# Varying a minibinder against the flagellar protein FliJ

The target was FliJ from Rhodospirillales, a protein of the bacterial flagellar export machinery. The binding site lay along its N-terminus and the helix that follows, together with a helical patch much later in the chain.

Target sequence: MSAKGLKTLIRLSKWNVDEKQRVLVALQGREDQILAAIQQAEQSLIHEQQVAAQDAAGVGFAYAAFANAWLARREQLMQMLEQVRQEINRARDELAEAFNQLKTYEITQKERERRAQAEMDKKEQAFLDEVGLNIHRRKDKEEG

Starting binder, 89 residues: PPLTIEESRELLEELLDEAIRIVDEYEETGDPKYVRRAARVLRRAIRVLEESGDEEAISSQPLQDLVAAAALASELADGVRRAEAEAAQ

Here is the predicted structure of the unmutated complex.
Amino acid sequence: MSAKGLKTLIRLSKWNVDEKQRVLVALQGREDQILAAIQQAEQSLIHEQQVAAQDAAGVGFAYAAFANAWLARREQLMQMLEQVRQEINRARDELAEAFNQLKTYEITQKERERRAQAEMDKKEQAFLDEVGLNIHRRKDKEEG
Amino acid sequence: PPLTIEESRELLEELLDEAIRIVDEYEETGDPKYVRRAARVLRRAIRVLEESGDEEAISSQPLQDLVAAAALASELADGVRRAEAEAAQ
Repeated sequence: MSAKGLKTLIRLSKWNVDEKQRVLVALQGREDQILAAIQQAEQSLIHEQQVAAQDAAGVGFAYAAFANAWLARREQLMQMLEQVRQEINRARDELAEAFNQLKTYEITQKERERRAQAEMDKKEQAFLDEVGLNIHRRKDKEEG
Repeated sequence: PPLTIEESRELLEELLDEAIRIVDEYEETGDPKYVRRAARVLRRAIRVLEESGDEEAISSQPLQDLVAAAALASELADGVRRAEAEAAQ
């Protein structure tokens, strides 16, 4: 009974660690997507600057509209990046907590196993001592 | 009619064996429905132990282990529901 409950708890704790790791990996994937979008936005700005430098007629109006939209998009992406990084920090803390909890349960299990073995050894020795006493008692009665 | 202490111990062992089988199924399949099932079985095991009248078992570490296991299984099941809801958006 007692060993089965802790065994179940350890198995569930291992799953909990795996689940926290999956969450962290998913958030890191989101961070990578946002970083890629930022890089793409920066490359788009470089491209539009090259186009503006090559075509003087009418380009001033098109570039100004692009730059305003670009600034708005960049601010949005930076806010998304900050948000996901905060989520990553929380996910890292939750993973560390889950891992520490698992290790605590595993240490508890090893300690309970050591205690159970020591108790079994004591019972075995007490049984062997009792057998020896009964042999002497039986022998005395036969000689008496 | 209430179970005897011995009947309660037998039922408790069966429920714990079932919980282990369910966790084995989860490890093999990765299907989170098994976490929800394990939580239900563990909560039933807690009720069987609490209703048994076995005061020594109720006040001991085995009950605390079961409560911790049931709480963790419930927490994992809640996390799965949140993840499924987010993926559906």

Every structure described here, and every gain, loss or unchanged result, was computed rather than measured. Each step made one or more substitutions in the template, meaning the best design up to that point, and was compared with it.

## Step 1: D17Q

D17, on binder helix 1, formed a salt bridge with target K4. When it became glutamine, predicted binding worsened. Q17 only grazed the lysine, which suggests that a neutral amide could not stand in for the negative charge. The template kept D17.

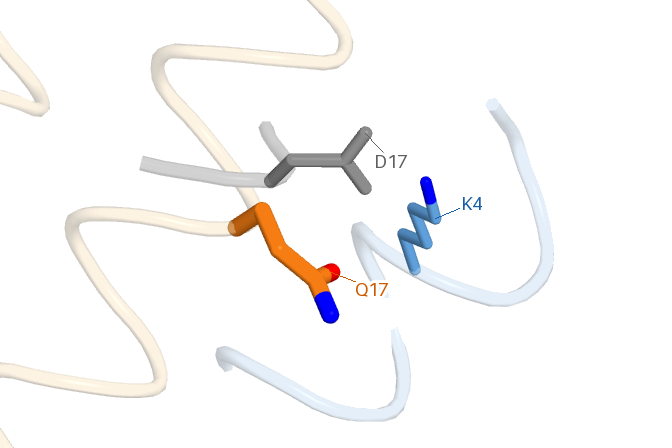
D17Q beside target K4, with the old side chain in gray, the new one in orange and the target residue in blue. Here and below, any dashes link polar atoms that lie close in one sampled model; the description keeps to bonds found in a majority of the models.

## Step 2: Q61E

On binder helix 4, Q61 rested against target R112. With Q61E, predicted binding improved, and the variant became the template. E61 kept that contact and formed salt bridges with target R112 and R115, while binder P62 lost contact with target M1. Glutamate is close to glutamine in shape, so its charge was the likely benefit.

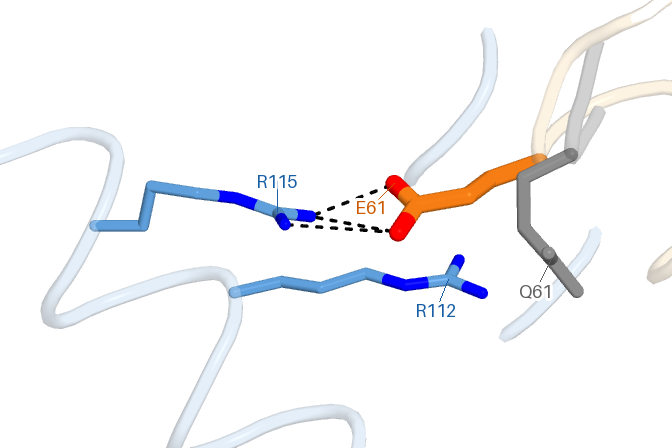
Q61E with target R112 and R115.

## Step 3: I20S+Y26L

In binder helix 1, I20 lay against target K4, and Y26 against target W15. Modelled affinity for I20S+Y26L rose above the template's, and both substitutions were carried forward. S20 made a hydrogen bond to target R11, and L26 still met W15. The new polar contact may have helped, as may the fit of leucine, but neither substitution was tried alone.

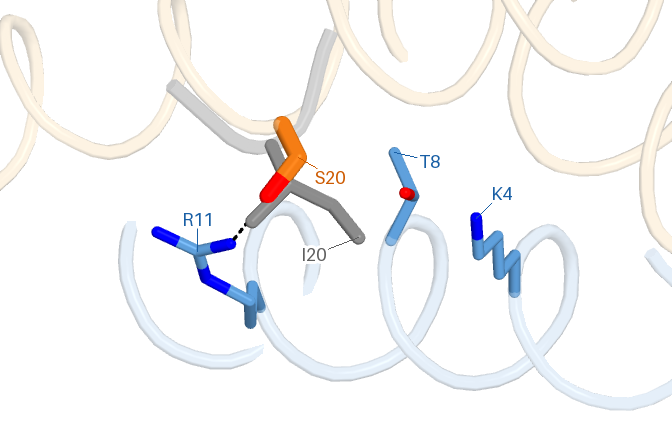
I20S with target K4, T8 and R11.

## Step 4: D65L

Binder D65, on helix 4, touched target G5 and L6 and formed a salt bridge with R112. The predicted consequence of D65L was weaker binding, so the template stood. Leucine retained only the L6 contact, and its hydrophobic surface apparently did not repay the loss of the charge pair.

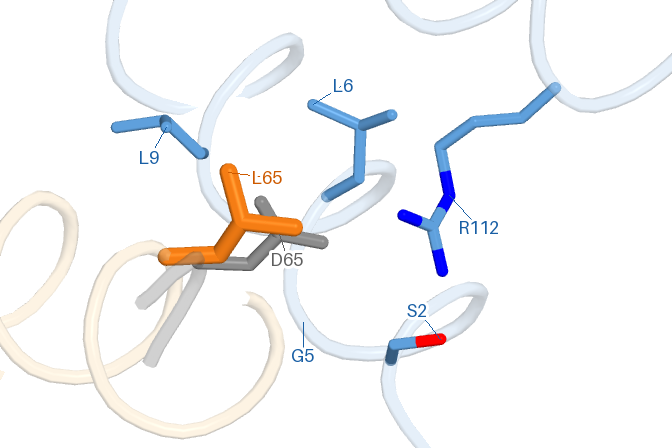
D65L among target G5, L6, L9 and R112.

## Step 5: L12I

Binder L12, on helix 1, had no consistent target contact in this template. With L12I, computed binding held about steady, and leucine stayed. Isoleucine reached target M1, but touching a chain end, which is often mobile, may be worth little.

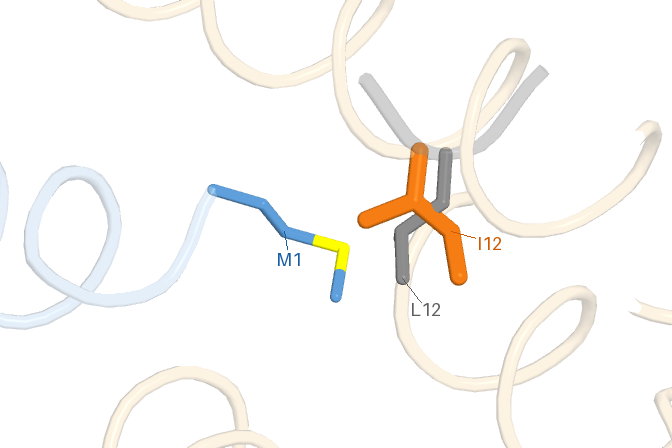
Binder L12I near target M1.

## Step 6: L16Q

One turn along the helix, binder L16 sat against target M1 and K4. L16Q roughly retained the template's predicted affinity and was not adopted. Glutamine left M1, stayed against K4 and hydrogen-bonded to the backbone of target G5. The polar gain may have offset the lost packing.

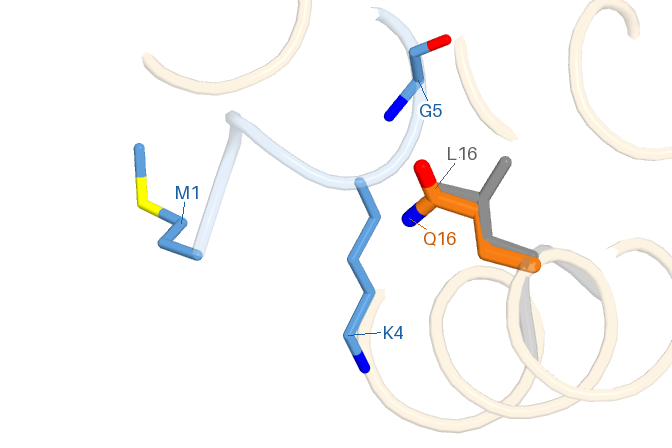
L16Q with target M1, K4 and G5.

## Step 7: A68R

A68, on binder helix 4, touched target L9. Substituting arginine made little difference to modelled binding, and alanine remained. The longer side chain met both L9 and target Y105, though the cost of ordering a flexible arginine may have cancelled any benefit.

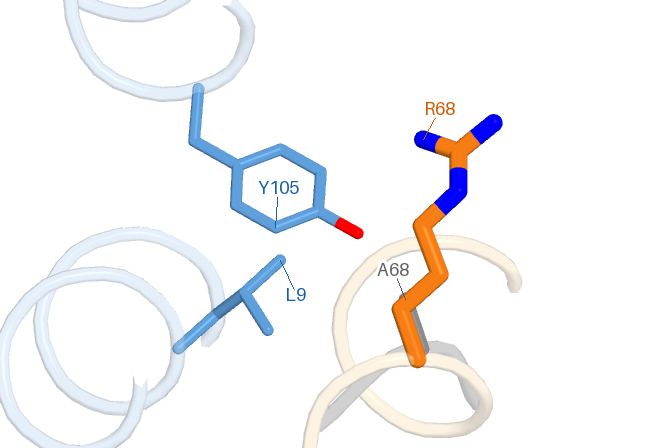
A68R with target L9 and Y105.

## Step 8: L16E

Binder L16, in contact with target M1 and K4, was next changed to glutamate. With L16E, predicted binding stayed level, leaving the template unchanged. E16 lay against K4 without forming a salt bridge and no longer met M1. Opposite charges placed side by side do not necessarily pair.

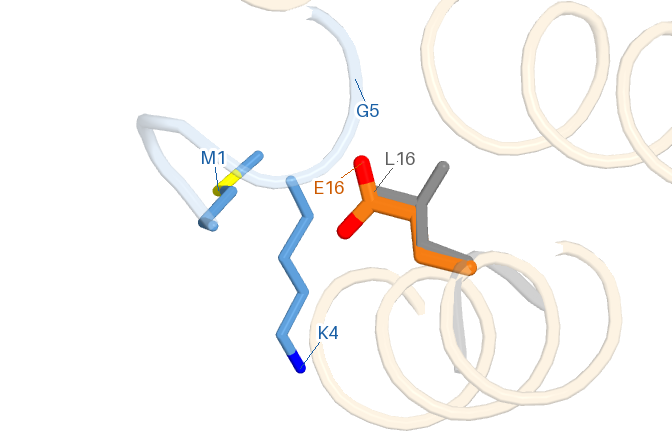
L16E with target M1, K4 and G5.

## Step 9: L12Y+L26H

On binder helix 1, L12 lacked a stable target partner, while L26 leaned on target W15. Computed affinity for L12Y+L26H fell below the template's, and the pair was dropped.

Y12 only brushed target S2, whereas H26 both touched and hydrogen-bonded to W15. Elsewhere, binder E13 gained a hydrogen bond to S2, and binder V23 lost contact with target L12. A more polar residue may have disturbed the hydrophobic patch around W15, but the effects of the two substitutions could not be separated.

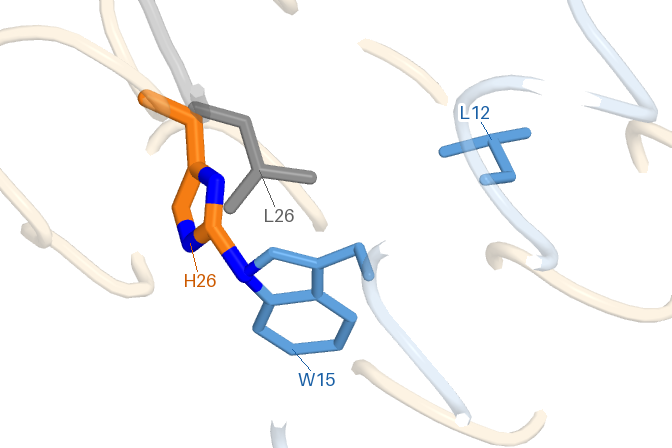
L26H with target L12 and W15.

## Step 10: L42F

From binder helix 2, L42 contacted target T8. Phenylalanine there left predicted binding much the same and was not kept. F42 still met T8, while binder D65 lost contact with target G5. The position seemed to have room for a larger hydrophobic group without rewarding it.

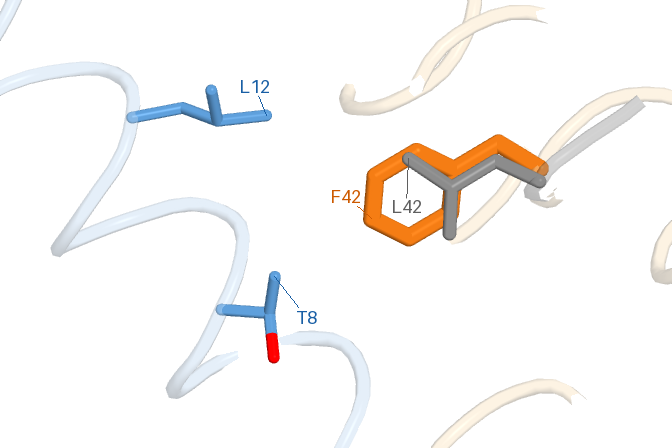
L42F with target T8 and L12.

## Step 11: A69Y

The methyl group of binder A69, on helix 4, sat against target L9. With A69Y, modelled binding weakened, so alanine stayed.

Tyrosine spread across target T8, L9 and L12, and the surrounding contacts shifted. Binder V23 exchanged target L12 for T8, and binder L76 picked up target L12. Binder L16 and D65 lost their contacts with target K4 and G5, respectively. The ring probably crowded a close-fitting spot, unsettling its neighbours even as it touched more of the target.

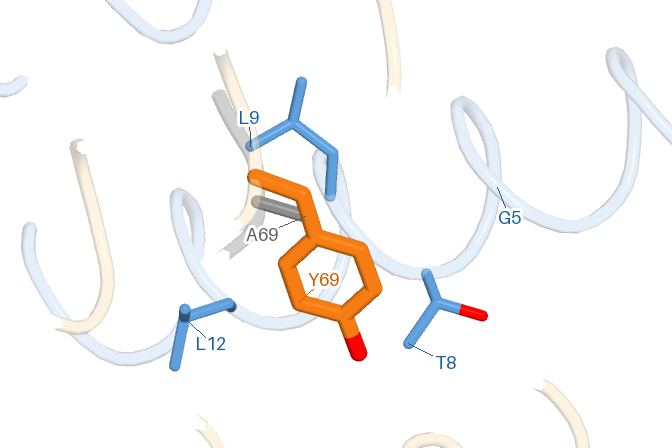
A69Y among target G5, T8, L9 and L12.

## Step 12: L16V

This step shortened binder L16, the neighbour of target M1 and K4, to valine. Predicted affinity was about that of the template, which kept leucine. V16 touched only K4. Since glutamine and glutamate had also given up M1 without a clear cost, that contact appeared dispensable.

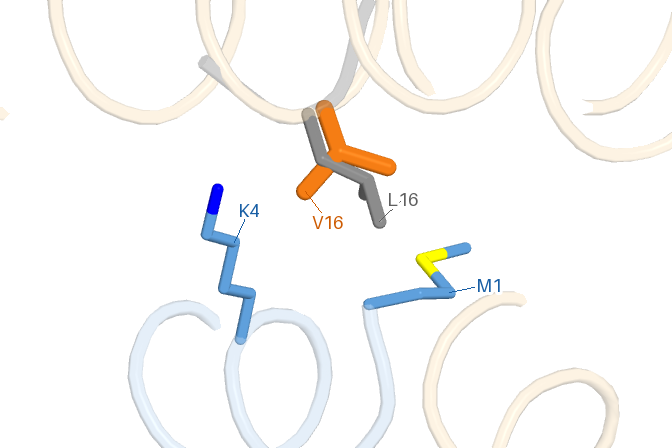
L16V with target M1 and K4.

## Step 13: L26G+A69G

Binder L26 touched target W15, and binder A69 touched target L9. Turning both into glycine worsened computed binding, and neither change was retained. G26 scarcely reached W15, and G69 scarcely reached target L9 and L12, although binder A73 gained a contact with the latter. Lost hydrophobic packing and glycine's tendency to loosen helices are both plausible causes, and each position's share remained unknown.

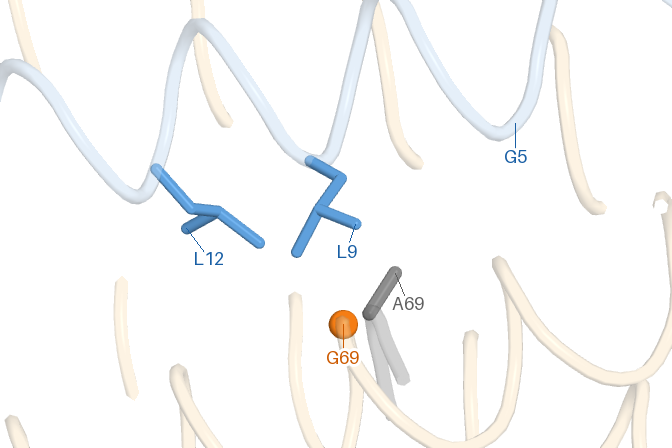
A69G with target G5, L9 and L12.

## Step 14: L72F

L72, on binder helix 4, lay across target L9, L12 and S13. With L72F, binding was predicted to hold, and the template stood. Phenylalanine kept those partners and added target N16 and Y105, while binder A68 lost contact with L9. The ring may have redistributed the packing more than it improved it.

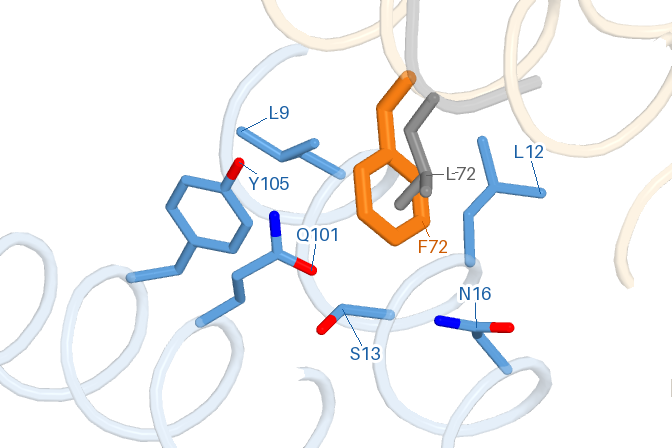
L72F among target L9, L12, S13, N16 and Y105.

## Step 15: L42R

Binder L42, next to target T8, was now replaced by arginine. Predicted affinity dropped far below the template's, and the variant was set aside. Its complex could not be modelled reliably, so there were no new contacts to interpret. Given that phenylalanine had been tolerated, a charge in a largely nonpolar space was a likelier problem than size alone.

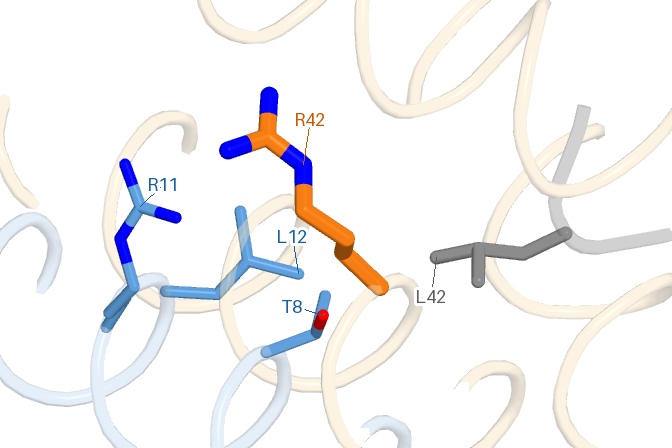
L42R laid onto the earlier design's pose, with target T8, R11 and L12.

## Step 16: L63G

L63, on binder helix 4, made no lasting contact with the target. When it became glycine, modelled binding improved, and this variant became the template. G63 made only glancing contact with target M1, which does not explain the gain. Removing the side chain might have let the target's N-terminus settle more comfortably.

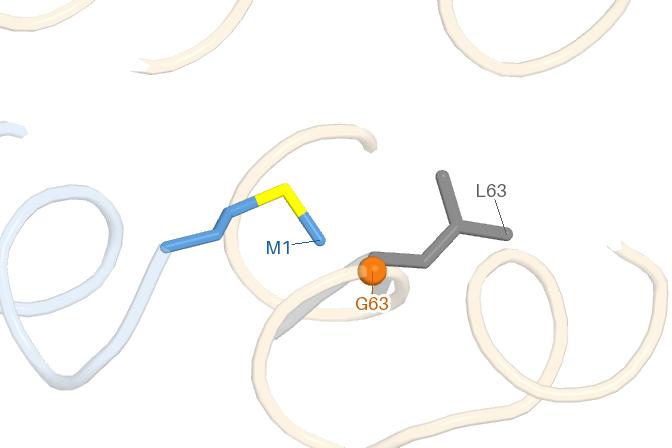
L63G near target M1.

## Step 17: L12W

In the new template, binder L12 rested against target M1. With L12W, predicted binding was essentially unchanged, and leucine stayed. Tryptophan found no consistent partner. Binder P62 moved from target M1 to S2, binder L16 gained target G5, and binder E13 lost its salt bridge with target K4. This end of the interface seemed to allow several comparable arrangements.

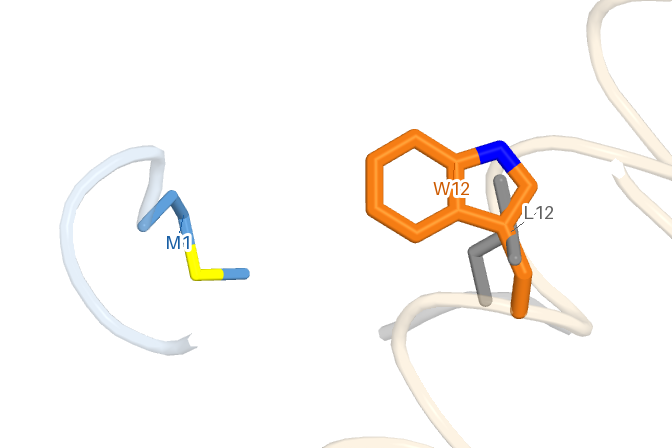
Binder L12W near target M1.

## Step 18: D65A

Binder D65 still touched target G5 and L6 and paired with R112. Computed affinity for D65A was lower than the template's, so aspartate remained. Alanine kept only L6. Binder E61 also lost its packing against R112, while binder E13 gained a hydrogen bond to target S2. A small and a large nonpolar replacement had now both fared worse, pointing to the missing carboxylate as the likely cause.

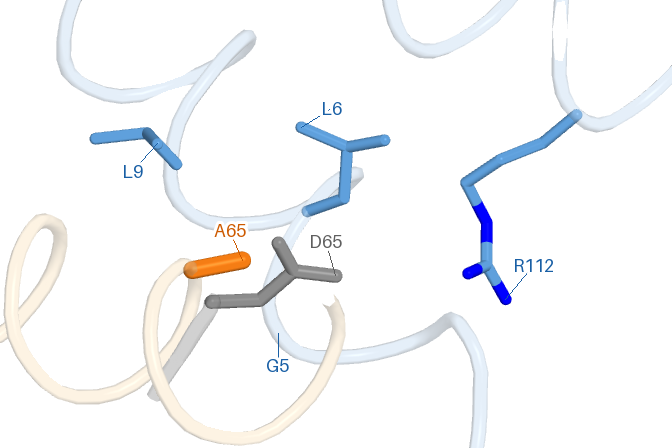
D65A among target G5, L6, L9 and R112.

## The resulting design

The best design carried I20S+Y26L+Q61E+L63G. It was predicted to bind far better than the start, and its interface was modelled with confidence.

Final sequence: PPLTIEESRELLEELLDEASRIVDELEETGDPKYVRRAARVLRRAIRVLEESGDEEAISSEPGQDLVAAAALASELADGVRRAEAEAAQ

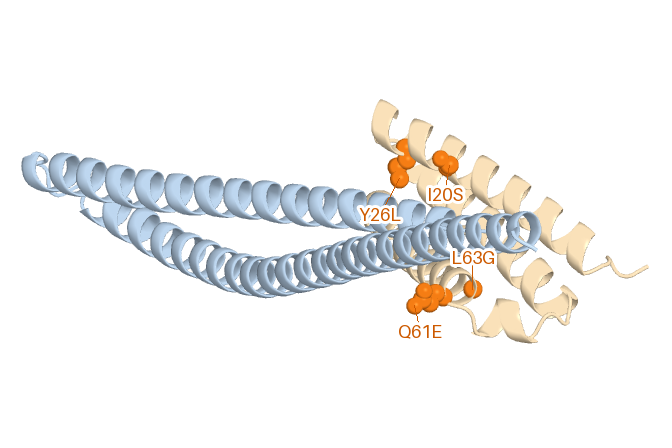
The whole final complex, with the target in pale blue, the binder in pale orange and the side chains that differ from the start as orange spheres.

## What this target wants from a binder

The predictions favored acidic side chains facing the target's basic ones. Binder E61 paired with target R112 and R115, binder D65 with R112, and binder D17 with target K4. At each of these positions, the neutral alternatives tried fared worse. Binder E13 also paired with K4, and binder D24 and E27 with target R11, although these were never varied.

Along the target's hydrophobic stripe of L9, L12 and W15, the favored design placed small or medium nonpolar residues: V23, L26, V35, A68, A69, L72 and L76. Binder L26 was favored together with S20, which hydrogen-bonded to target R11. Binder position 69 preferred alanine to tyrosine, position 63 preferred glycine to leucine, and position 42 accepted either leucine or phenylalanine.

The predictions argued most strongly against arginine at binder position 42. They also disfavored removing the acids at 17 and 65, adding a bulky ring at 69, and the combinations L12Y+L26H and L26G+A69G. The single substitutions tried at binder positions 12, 16, 68 and 72 changed little, even when they reached more of the target, so added contact alone was a poor guide to predicted affinity.